# Reading a minibinder's interface with an Aeromonas SMI1/KNR4 family protein

The starting design is a 66-residue minibinder that lays two helices against its target, an SMI1/KNR4 family protein from Aeromonas, or possibly one domain of it.

Starting design: SLRRQYREVFKIAASKNIRLTKLRVEYLDSDGERKERAARQIPPLMVEFLAYEAIYEALMAELAAQ

Target: MMDIFLGNFNMQGLKYPEKYISFLKDPSSKSFEPWMMLAHDEEDVDAWHKILHKQYPVYSLIPFAKYMANDDVACFDLKNGDIVIINSFSTIDCSCHGTYPDFGKWLTAATAEYESWNDEDE

Structure prediction before any mutation:
């Protein structure tokens, strides 16, 4: 059983998608390059939530994954009910680098990236 | 190979981004000398990170062109 750390705000009425929780329980979620799932570290969800709240206080975003080699963070958007990719340290206004209707659609895209990342002979 | 080069540069960029994240959290969470020290360390590390990011993005574009 792997530990899952959903952040200190997970008791504030937030309802995570079942696919997200199921994926976190799958051992493959611990090595998911180029995305890093934040809930596998004691502090990462809270740390990124703090960063995003300070930079974009008008948004209600719950971070769940970080792109390993840039500042893109995948988030649940509580106001719209979708997934947004937001750059946490942009020098311009927050602009979404992409959206997905739900976690499942994001996971499908992220899994395709992971498979490409791990192709030994490309 | 091109993909091996991409992975190597990506790992360097990721390492620098992790260090930047830690400094940014310290900057947000501290005051006084600790905050000022973090603020001084961020710009040069950011320049290093952005250089490696540009390199791996170029490598990724080359991979996509194949």
């Amino acid at each position: 059983m792997m530990d899952i750390f959903l952040g200190n705000f997970n008791m504030q009425g937030l309802k995570y998608p079942e696919k997200y929780i199921s994926f976190l329980k799958d051992p493959s979620s611990k090595s998911f390059e180029p995305w890093m799932m934040l809930a596998h570290d004691e502090e990462d969800v809270d740390a990124w939530h703090k960063i995003l709240h300070k930079q974009y206080p008008v948004y209600s975003l719950i971070p769940f994954a970080k792109y390993m080699a840039n500042d893109d963070v995948a988030c649940f958007d509580l106001k719209n009910g979708d997934i947004v990719i937001i750059n946490s340290f942009s020098t311009i206004d927050c602009s979404c680098h992409g959206t997905y209707p739900d976690f499942g659609k994001w996971l499908t895209a992220a899994t395709a990236e992971y498979e490409s990342w791990n192709d030994e002979d490309e | 190979s091109l993909r091996r080069q991409y992975r190597e540069v990506f790992k360097i960029a990721a390492s620098k981004n992790i260090r930047l994240t830690k400094l940014r959290v310290e900057y947000l969470d501290s005051d006084g000398e600790r905050k000022e020290r973090a603020a001084r360390q961020i710009p040069p590390l950011m320049v290093e990170f952005l250089a490696y990011e540009a390199i791996y993005e170029a490598l990724m574009a080359e991979l996509a062109a194949q």

Helix 1 makes most of the contacts. Near its beginning, binder Y6, R7 and F10 gather around target W117. Farther along, binder T21, V25 and L28 cover target W48, A47 and I51, while binder R24 and D29 form salt bridges with target D71 and K50, respectively. From helix 2, binder F49 and Y56 meet the target loop around A69.

All structures and binding outcomes here are computed predictions, not experimental measurements. Each variant is built on and compared with the working design, the best one so far.

## R to A at position 7, E to D at position 53

Problem: Binder R7 rests on target W117 and hydrogen-bonds to the backbone of W117 and D119, while binder E53 grazes target A69 and N70. With both mutations, is predicted binding tightened or loosened?

Solution: Loosened, by the look of it, and neither is kept. No reliable pose emerges. Losing the arginine's contacts is a plausible cause, but the two effects cannot be separated.

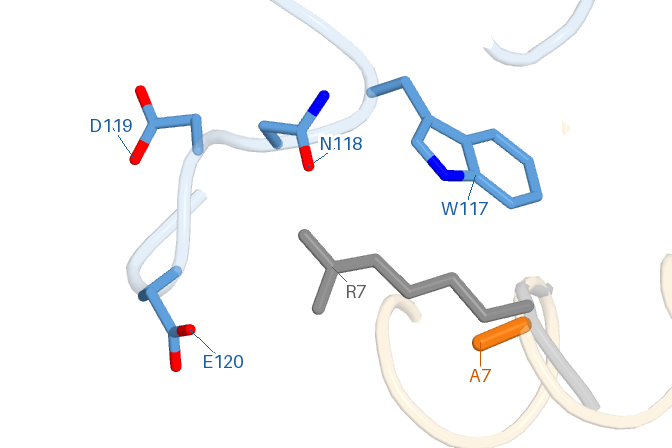
R to A at position 7, overlaid on the earlier pose near target W117 and D119, with the old side chain gray, the new one orange and target residues blue. These views use one predicted model apiece and draw its polar contacts as dashes; only those that persist from model to model count as bonds in the text.

## A to V at position 13

Problem: Binder A13 only brushes target A69. Does the valine variant represent an improvement in predicted binding?

Solution: No; it is modelled as neither better nor worse, so alanine stays. Valine settles against target A69, but binder A14 and F49 lose touch with that residue, and binder F10 trades target Y67 for E33. The extra bulk seems merely to redistribute contact.

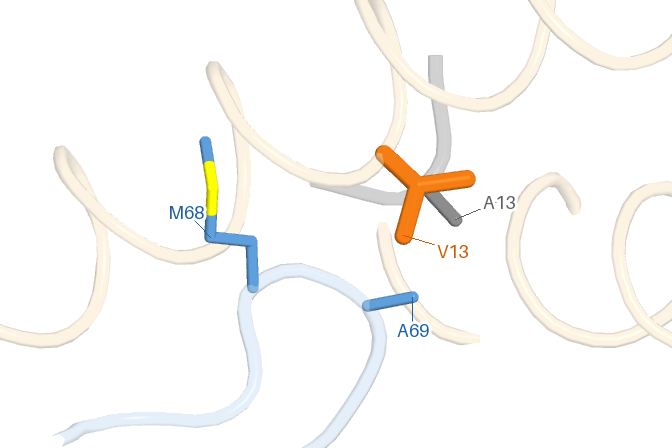
A to V at position 13, beside target M68 and A69.

## L to I at position 2

Problem: Binder L2 has no lasting contact with the target. After mutation to isoleucine, how well is this binder expected to bind?

Solution: Probably about as well as before, and leucine remains. Isoleucine does not engage the target either, which likely explains why this conservative exchange matters so little.

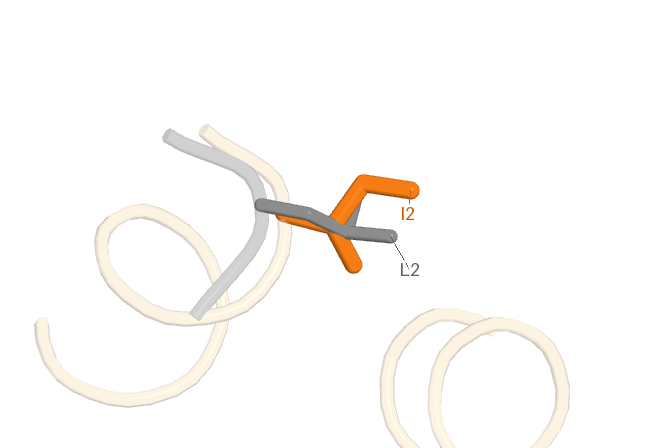
L to I at position 2, with no target residue near enough to draw.

## M to R at position 46

Problem: Binder M46, on helix 2, has no consistent hold on the target. How does arginine look for predicted binding?

Solution: Promising: computed binding improves, and R46 enters the working design. It forms a salt bridge with target D71 and lies against F89. Binder R24 gives up its own bridge to target D71 and hydrogen-bonds to the backbone of target S88. The gain probably comes from putting an idle position to use, with a long, positive side chain that reaches both an acid and an aromatic ring.

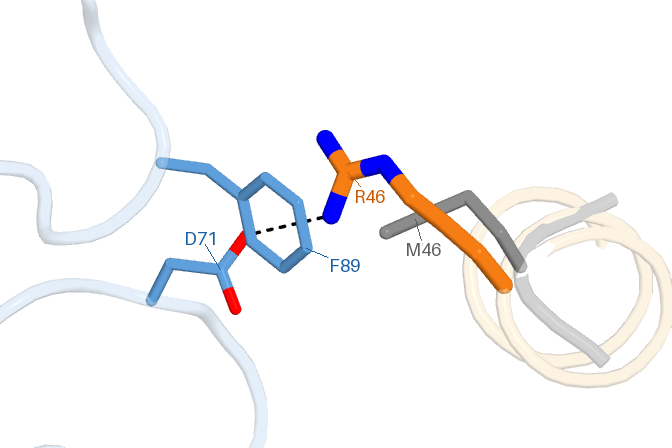
M to R at position 46, with target D71 and F89.

## A to W at position 14

Problem: Binder A14 sits against target M68 and A69. Is the tryptophan variant a predicted improvement over the working design?

Solution: No, it's modelled as on par, and alanine stays. Tryptophan keeps target M68 but loses A69. There appears to be room for a large ring here, but no reward for it.

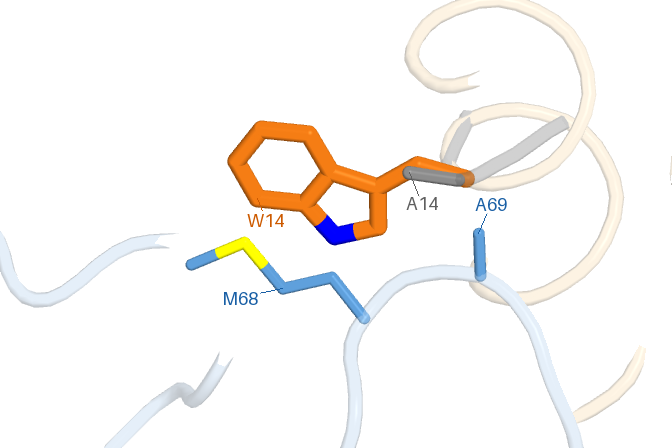
A to W at position 14, next to target M68 and A69.

## F to R at position 10

Problem: Binder F10 nestles among target P34, Y67, M68, A69 and W117. With arginine here, is modelled binding tightened or loosened?

Solution: Greatly loosened, by the look of the prediction, so F10 stays. The variant has no trustworthy placement. A flexible, charged side chain is presumably a poor substitute for a flat ring in this largely nonpolar pocket.

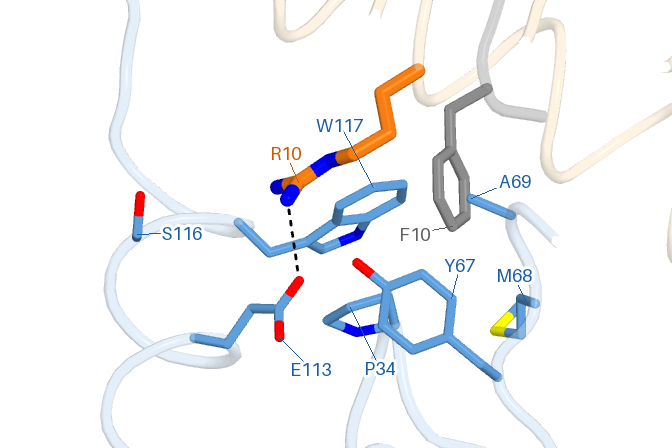
F to R at position 10, among target P34, Y67, M68, A69 and W117.

## F to D at position 49

Problem: Binder F49 covers target A69 and N70. Does the aspartate variant represent an improvement in computed binding?

Solution: No, a large predicted regression, and it is dropped. The pose is uncertain, but aspartate removes a broad packing surface and may bring negative charge close to target D71.

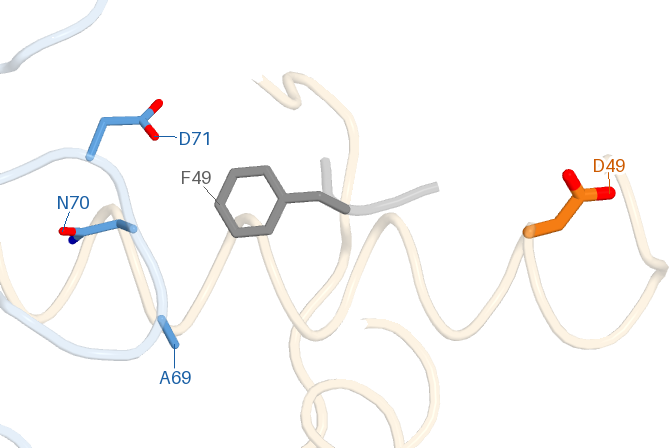
F to D at position 49, overlaid on the earlier pose beside target A69, N70 and D71.

## R to P at position 46

Problem: Binder R46 pairs with target D71 and leans on F89. After mutation to proline, how well is this binder expected to bind?

Solution: Probably far less well than before, so R46 is retained. No dependable pose is found. Proline cannot make the salt bridge and, lacking a backbone amide hydrogen, may also distort helix 2.

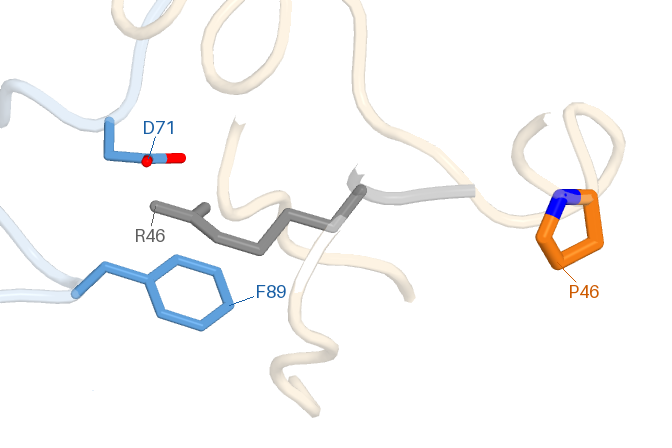
R to P at position 46, overlaid on the earlier pose with target D71 and F89.

## R to M at position 24

Problem: Binder R24 now touches target I51 and F89 and hydrogen-bonds to both the backbone and side chain of S88. How does methionine look for predicted binding?

Solution: Poor; modelled binding deteriorates, and R24 stays. Methionine retains only target F89. It can mimic arginine's nonpolar stem, but the site seems to need the hydrogen-bonding tip too.

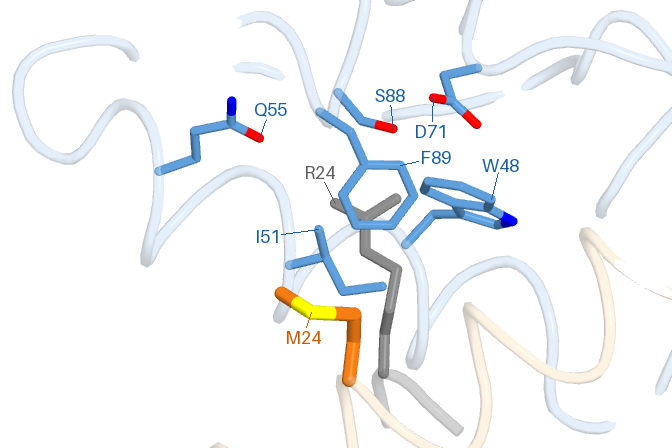
R to M at position 24, near target I51, S88 and F89.

## V to Y at position 25

Problem: Binder V25 fits against A47 and I51 on a target helix. Is the tyrosine variant a predicted improvement over the working design?

Solution: No, it's a computed step backward, and valine remains. Without a reliable pose the reason is tentative, but tyrosine may be too large for the space where these helices meet.

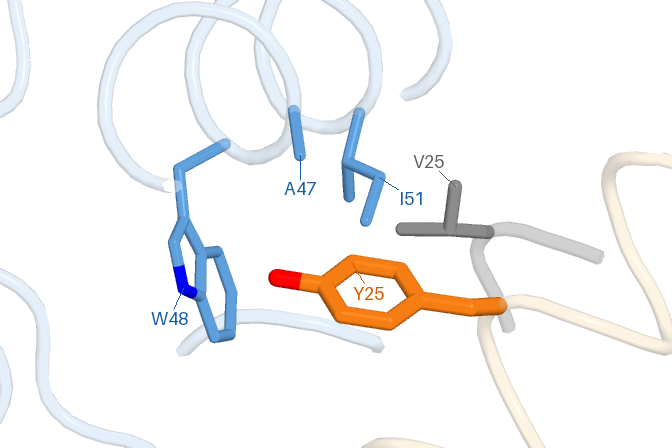
V to Y at position 25, facing target A47, W48 and I51.

## F to E at position 10, F to I at position 49

Problem: Binder F10 occupies the pocket lined by target P34, Y67, M68, A69 and W117, and binder F49 covers target A69 and N70. With both mutations, is predicted binding tightened or loosened?

Solution: Loosened, it appears, so both phenylalanines stay. Glutamate hydrogen-bonds to target Y67 and still touches A69 and W117, but lies near the like charge of target E113. Isoleucine scarcely reaches target A69 and N70, and binder Y6 loses target W117. Repulsion and thinner packing could both contribute, so neither mutation can take the blame alone.

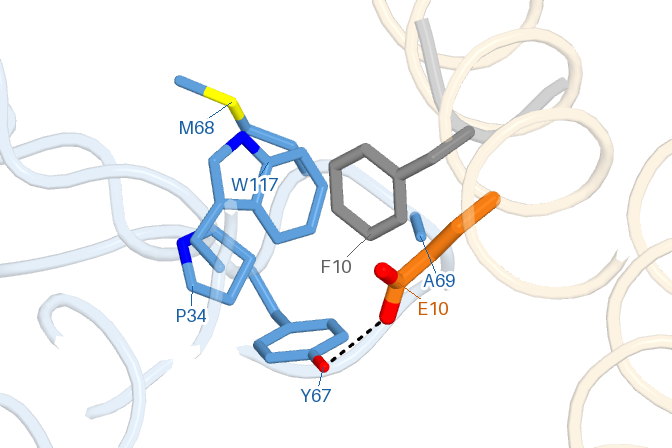
F to E at position 10, with target P34, Y67, M68, A69 and W117.

## L to K at position 20

Problem: Binder L20 makes only glancing contact with target F89. Does the lysine variant represent an improvement in predicted binding?

Solution: No, a severe computed regression with no convincing pose, and leucine stays. So faint a contact does not explain the loss. Perhaps leucine supports the binder's fold, or another positive charge is unwelcome near binder R24 and R46.

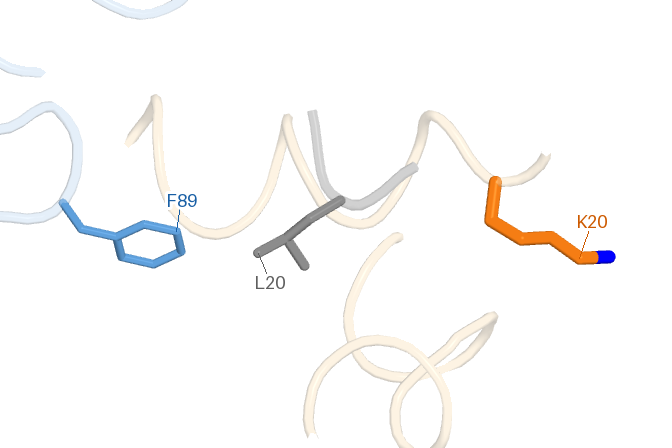
L to K at position 20, overlaid on the earlier pose near target F89.

## A to S at position 13, E to D at position 53

Problem: Binder A13 and E53 both skim target A69, and E53 also skims target N70. After these mutations, how well is this binder expected to bind?

Solution: Probably less well than before, and neither is kept. The pose is unresolved, and the light original contacts offer little explanation. Serine and aspartate both favor helices less than the residues they replace, which may matter. Aspartate at position 53 also appears in the earlier paired variant, but neither pairing isolates it.

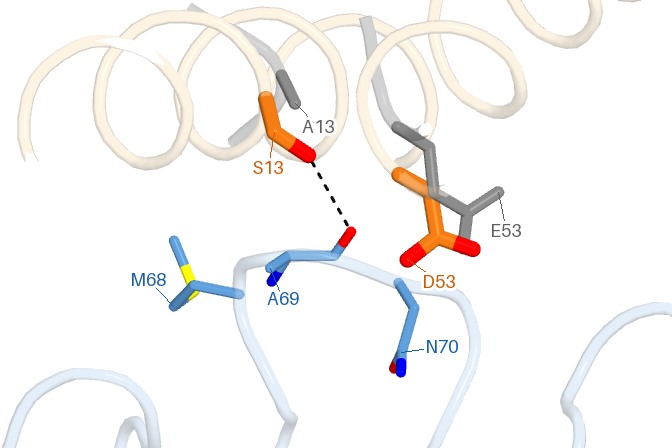
E to D at position 53 and A to S at position 13, around target M68, A69 and N70.

## R to K at position 7

Problem: Binder R7 lies on target W117 and hydrogen-bonds to the backbone of W117 and D119. How does lysine look for predicted binding?

Solution: Promising: modelled binding improves, and K7 joins R46 in the working design. Lysine preserves the positive charge, along with the packing and backbone bond at target W117, but loses the bond to D119. These contacts alone do not explain the gain.

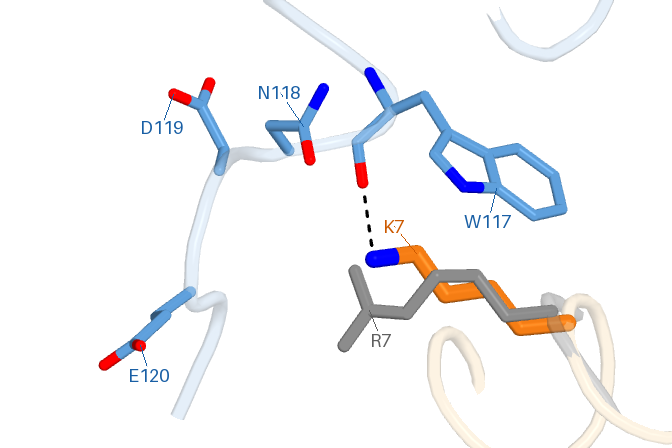
R to K at position 7, alongside target W117, N118, D119 and E120.

## L to Y at position 28

Problem: Binder L28 is cradled by target K50, I51 and K54. Is the tyrosine variant a predicted improvement over the working design?

Solution: No, it's modelled as a long step backward, and leucine stays. The new residue holds only target K54, through packing and a backbone hydrogen bond. Binder R24 also loses target I51, and binder R46 loses target D71 and F89. The larger ring seems to shift the binder enough to disturb contacts on both helices.

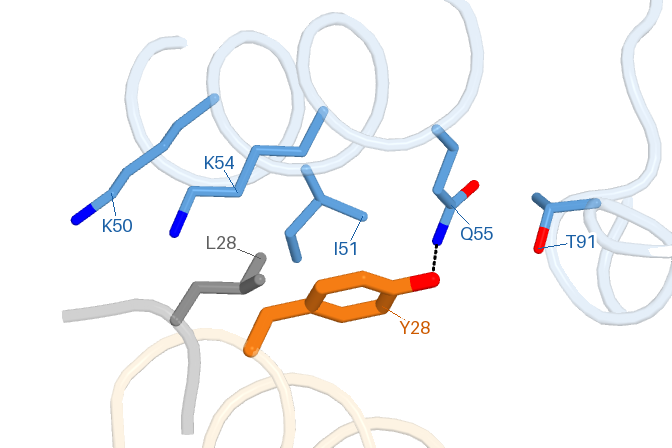
L to Y at position 28, by target K50, I51 and K54.

## F to Y at position 10

Problem: Binder F10 contacts target P34, Y67, M68, A69 and W117. With tyrosine here, is computed binding tightened or loosened?

Solution: Greatly tightened, by the look of the prediction, and Y10 is carried forward. The ring keeps most of its neighbors, exchanges target Y67 for E33, and gains a hydrogen bond to the backbone of target P34. Binder N17 and I18 pick up contacts with target M68, although some others lapse, including the bond from binder Y56 to target A69. Unlike arginine or glutamate, tyrosine offers a polar group while preserving an uncharged ring, which probably suits this pocket.

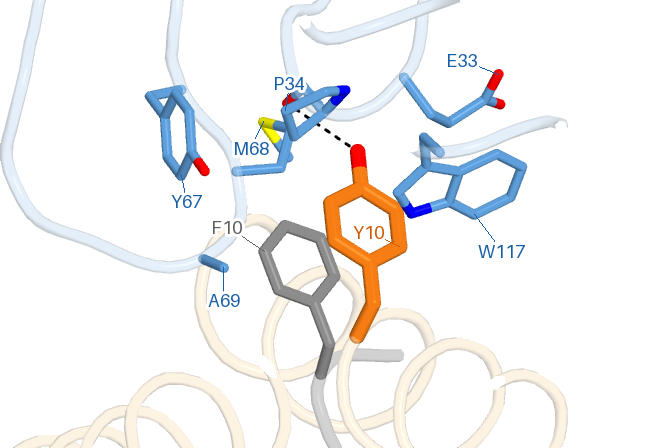
F to Y at position 10, among target E33, P34, Y67, M68, A69 and W117.

## S to Y at position 1

Problem: Binder S1 precedes helix 1 and makes no persistent target contact. Does the tyrosine variant represent an improvement in predicted binding?

Solution: No, a computed regression, so serine remains. Tyrosine finds no stable partner either. Binder Y56 gains a hydrogen bond to target W117, but binder R3 and K7 lose theirs to the backbone of target S116 and W117. The effect may be indirect, through a shift at the start of the helix.

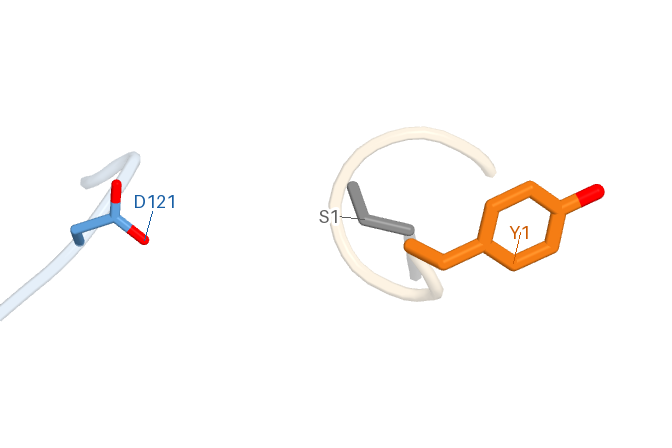
S to Y at position 1, with target D121.

## Y to I at position 6, Y to F at position 56

Problem: Binder Y6 rests on target W117 and hydrogen-bonds to its backbone. Binder Y56 touches target Y67 and A69 and hydrogen-bonds to Y67. After both mutations, how well is this binder expected to bind?

Solution: Probably better than before, and both are kept. Isoleucine still meets target W117, while phenylalanine keeps target Y67 and A69 and adds W117. Binder R3 and M60 close in on that tryptophan too. Fuller burial of its ring may outweigh the lost hydrogen bonds, including those from binder K7 and Y10 to the target backbone, though neither mutation can be credited alone.

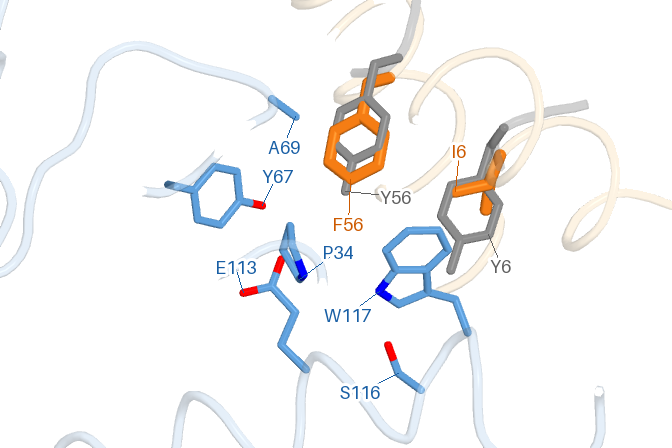
Y to F at position 56 and Y to I at position 6, near target Y67, A69 and W117.

## What this target asks of a binder

The overall best design combines Y to I at position 6, R to K at position 7, F to Y at position 10, M to R at position 46 and Y to F at position 56. It is predicted to bind far better than the starting design, and its interface is modelled with confidence.

Final design: SLRRQIKEVYKIAASKNIRLTKLRVEYLDSDGERKERAARQIPPLRVEFLAYEAIFEALMAELAAQ

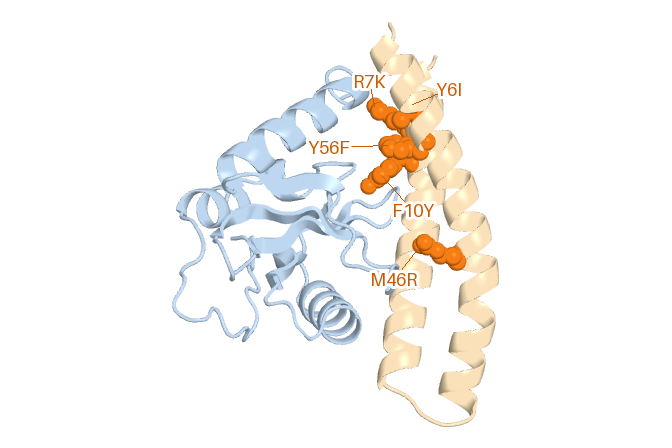
The whole final complex, with the target pale blue, the binder pale orange and side chains that differ from the start as orange spheres.

The predictions favor an uncharged aromatic ring at binder position 10, with tyrosine the best of those tried, in the pocket between target P34, M68, A69 and W117. They also favor enclosing target W117 with nonpolar surface, supplied here by binder I6, F56, M60 and L63. Binder R3 and K7 flank that cluster, with K7 reaching target D121 for a salt bridge.

Around the target's loops, the predictions favor phenylalanine at binder position 49, over target A69 and N70, and arginines at binder positions 24 and 46. Both arginines touch target F89, the first bonding to target S88 and the second pairing with D71. Against the target helix bearing A47 and I51, modest aliphatic side chains such as binder V25 and L28 fare better than tyrosine.

The predictions argue against charged replacements for the rings at binder positions 10 and 49, proline at 46, lysine at 20 and tyrosine at 1. Those last two show that a position with little direct contact can still matter. Extra bulk at positions 13 and 14 is tolerated but brings no predicted benefit.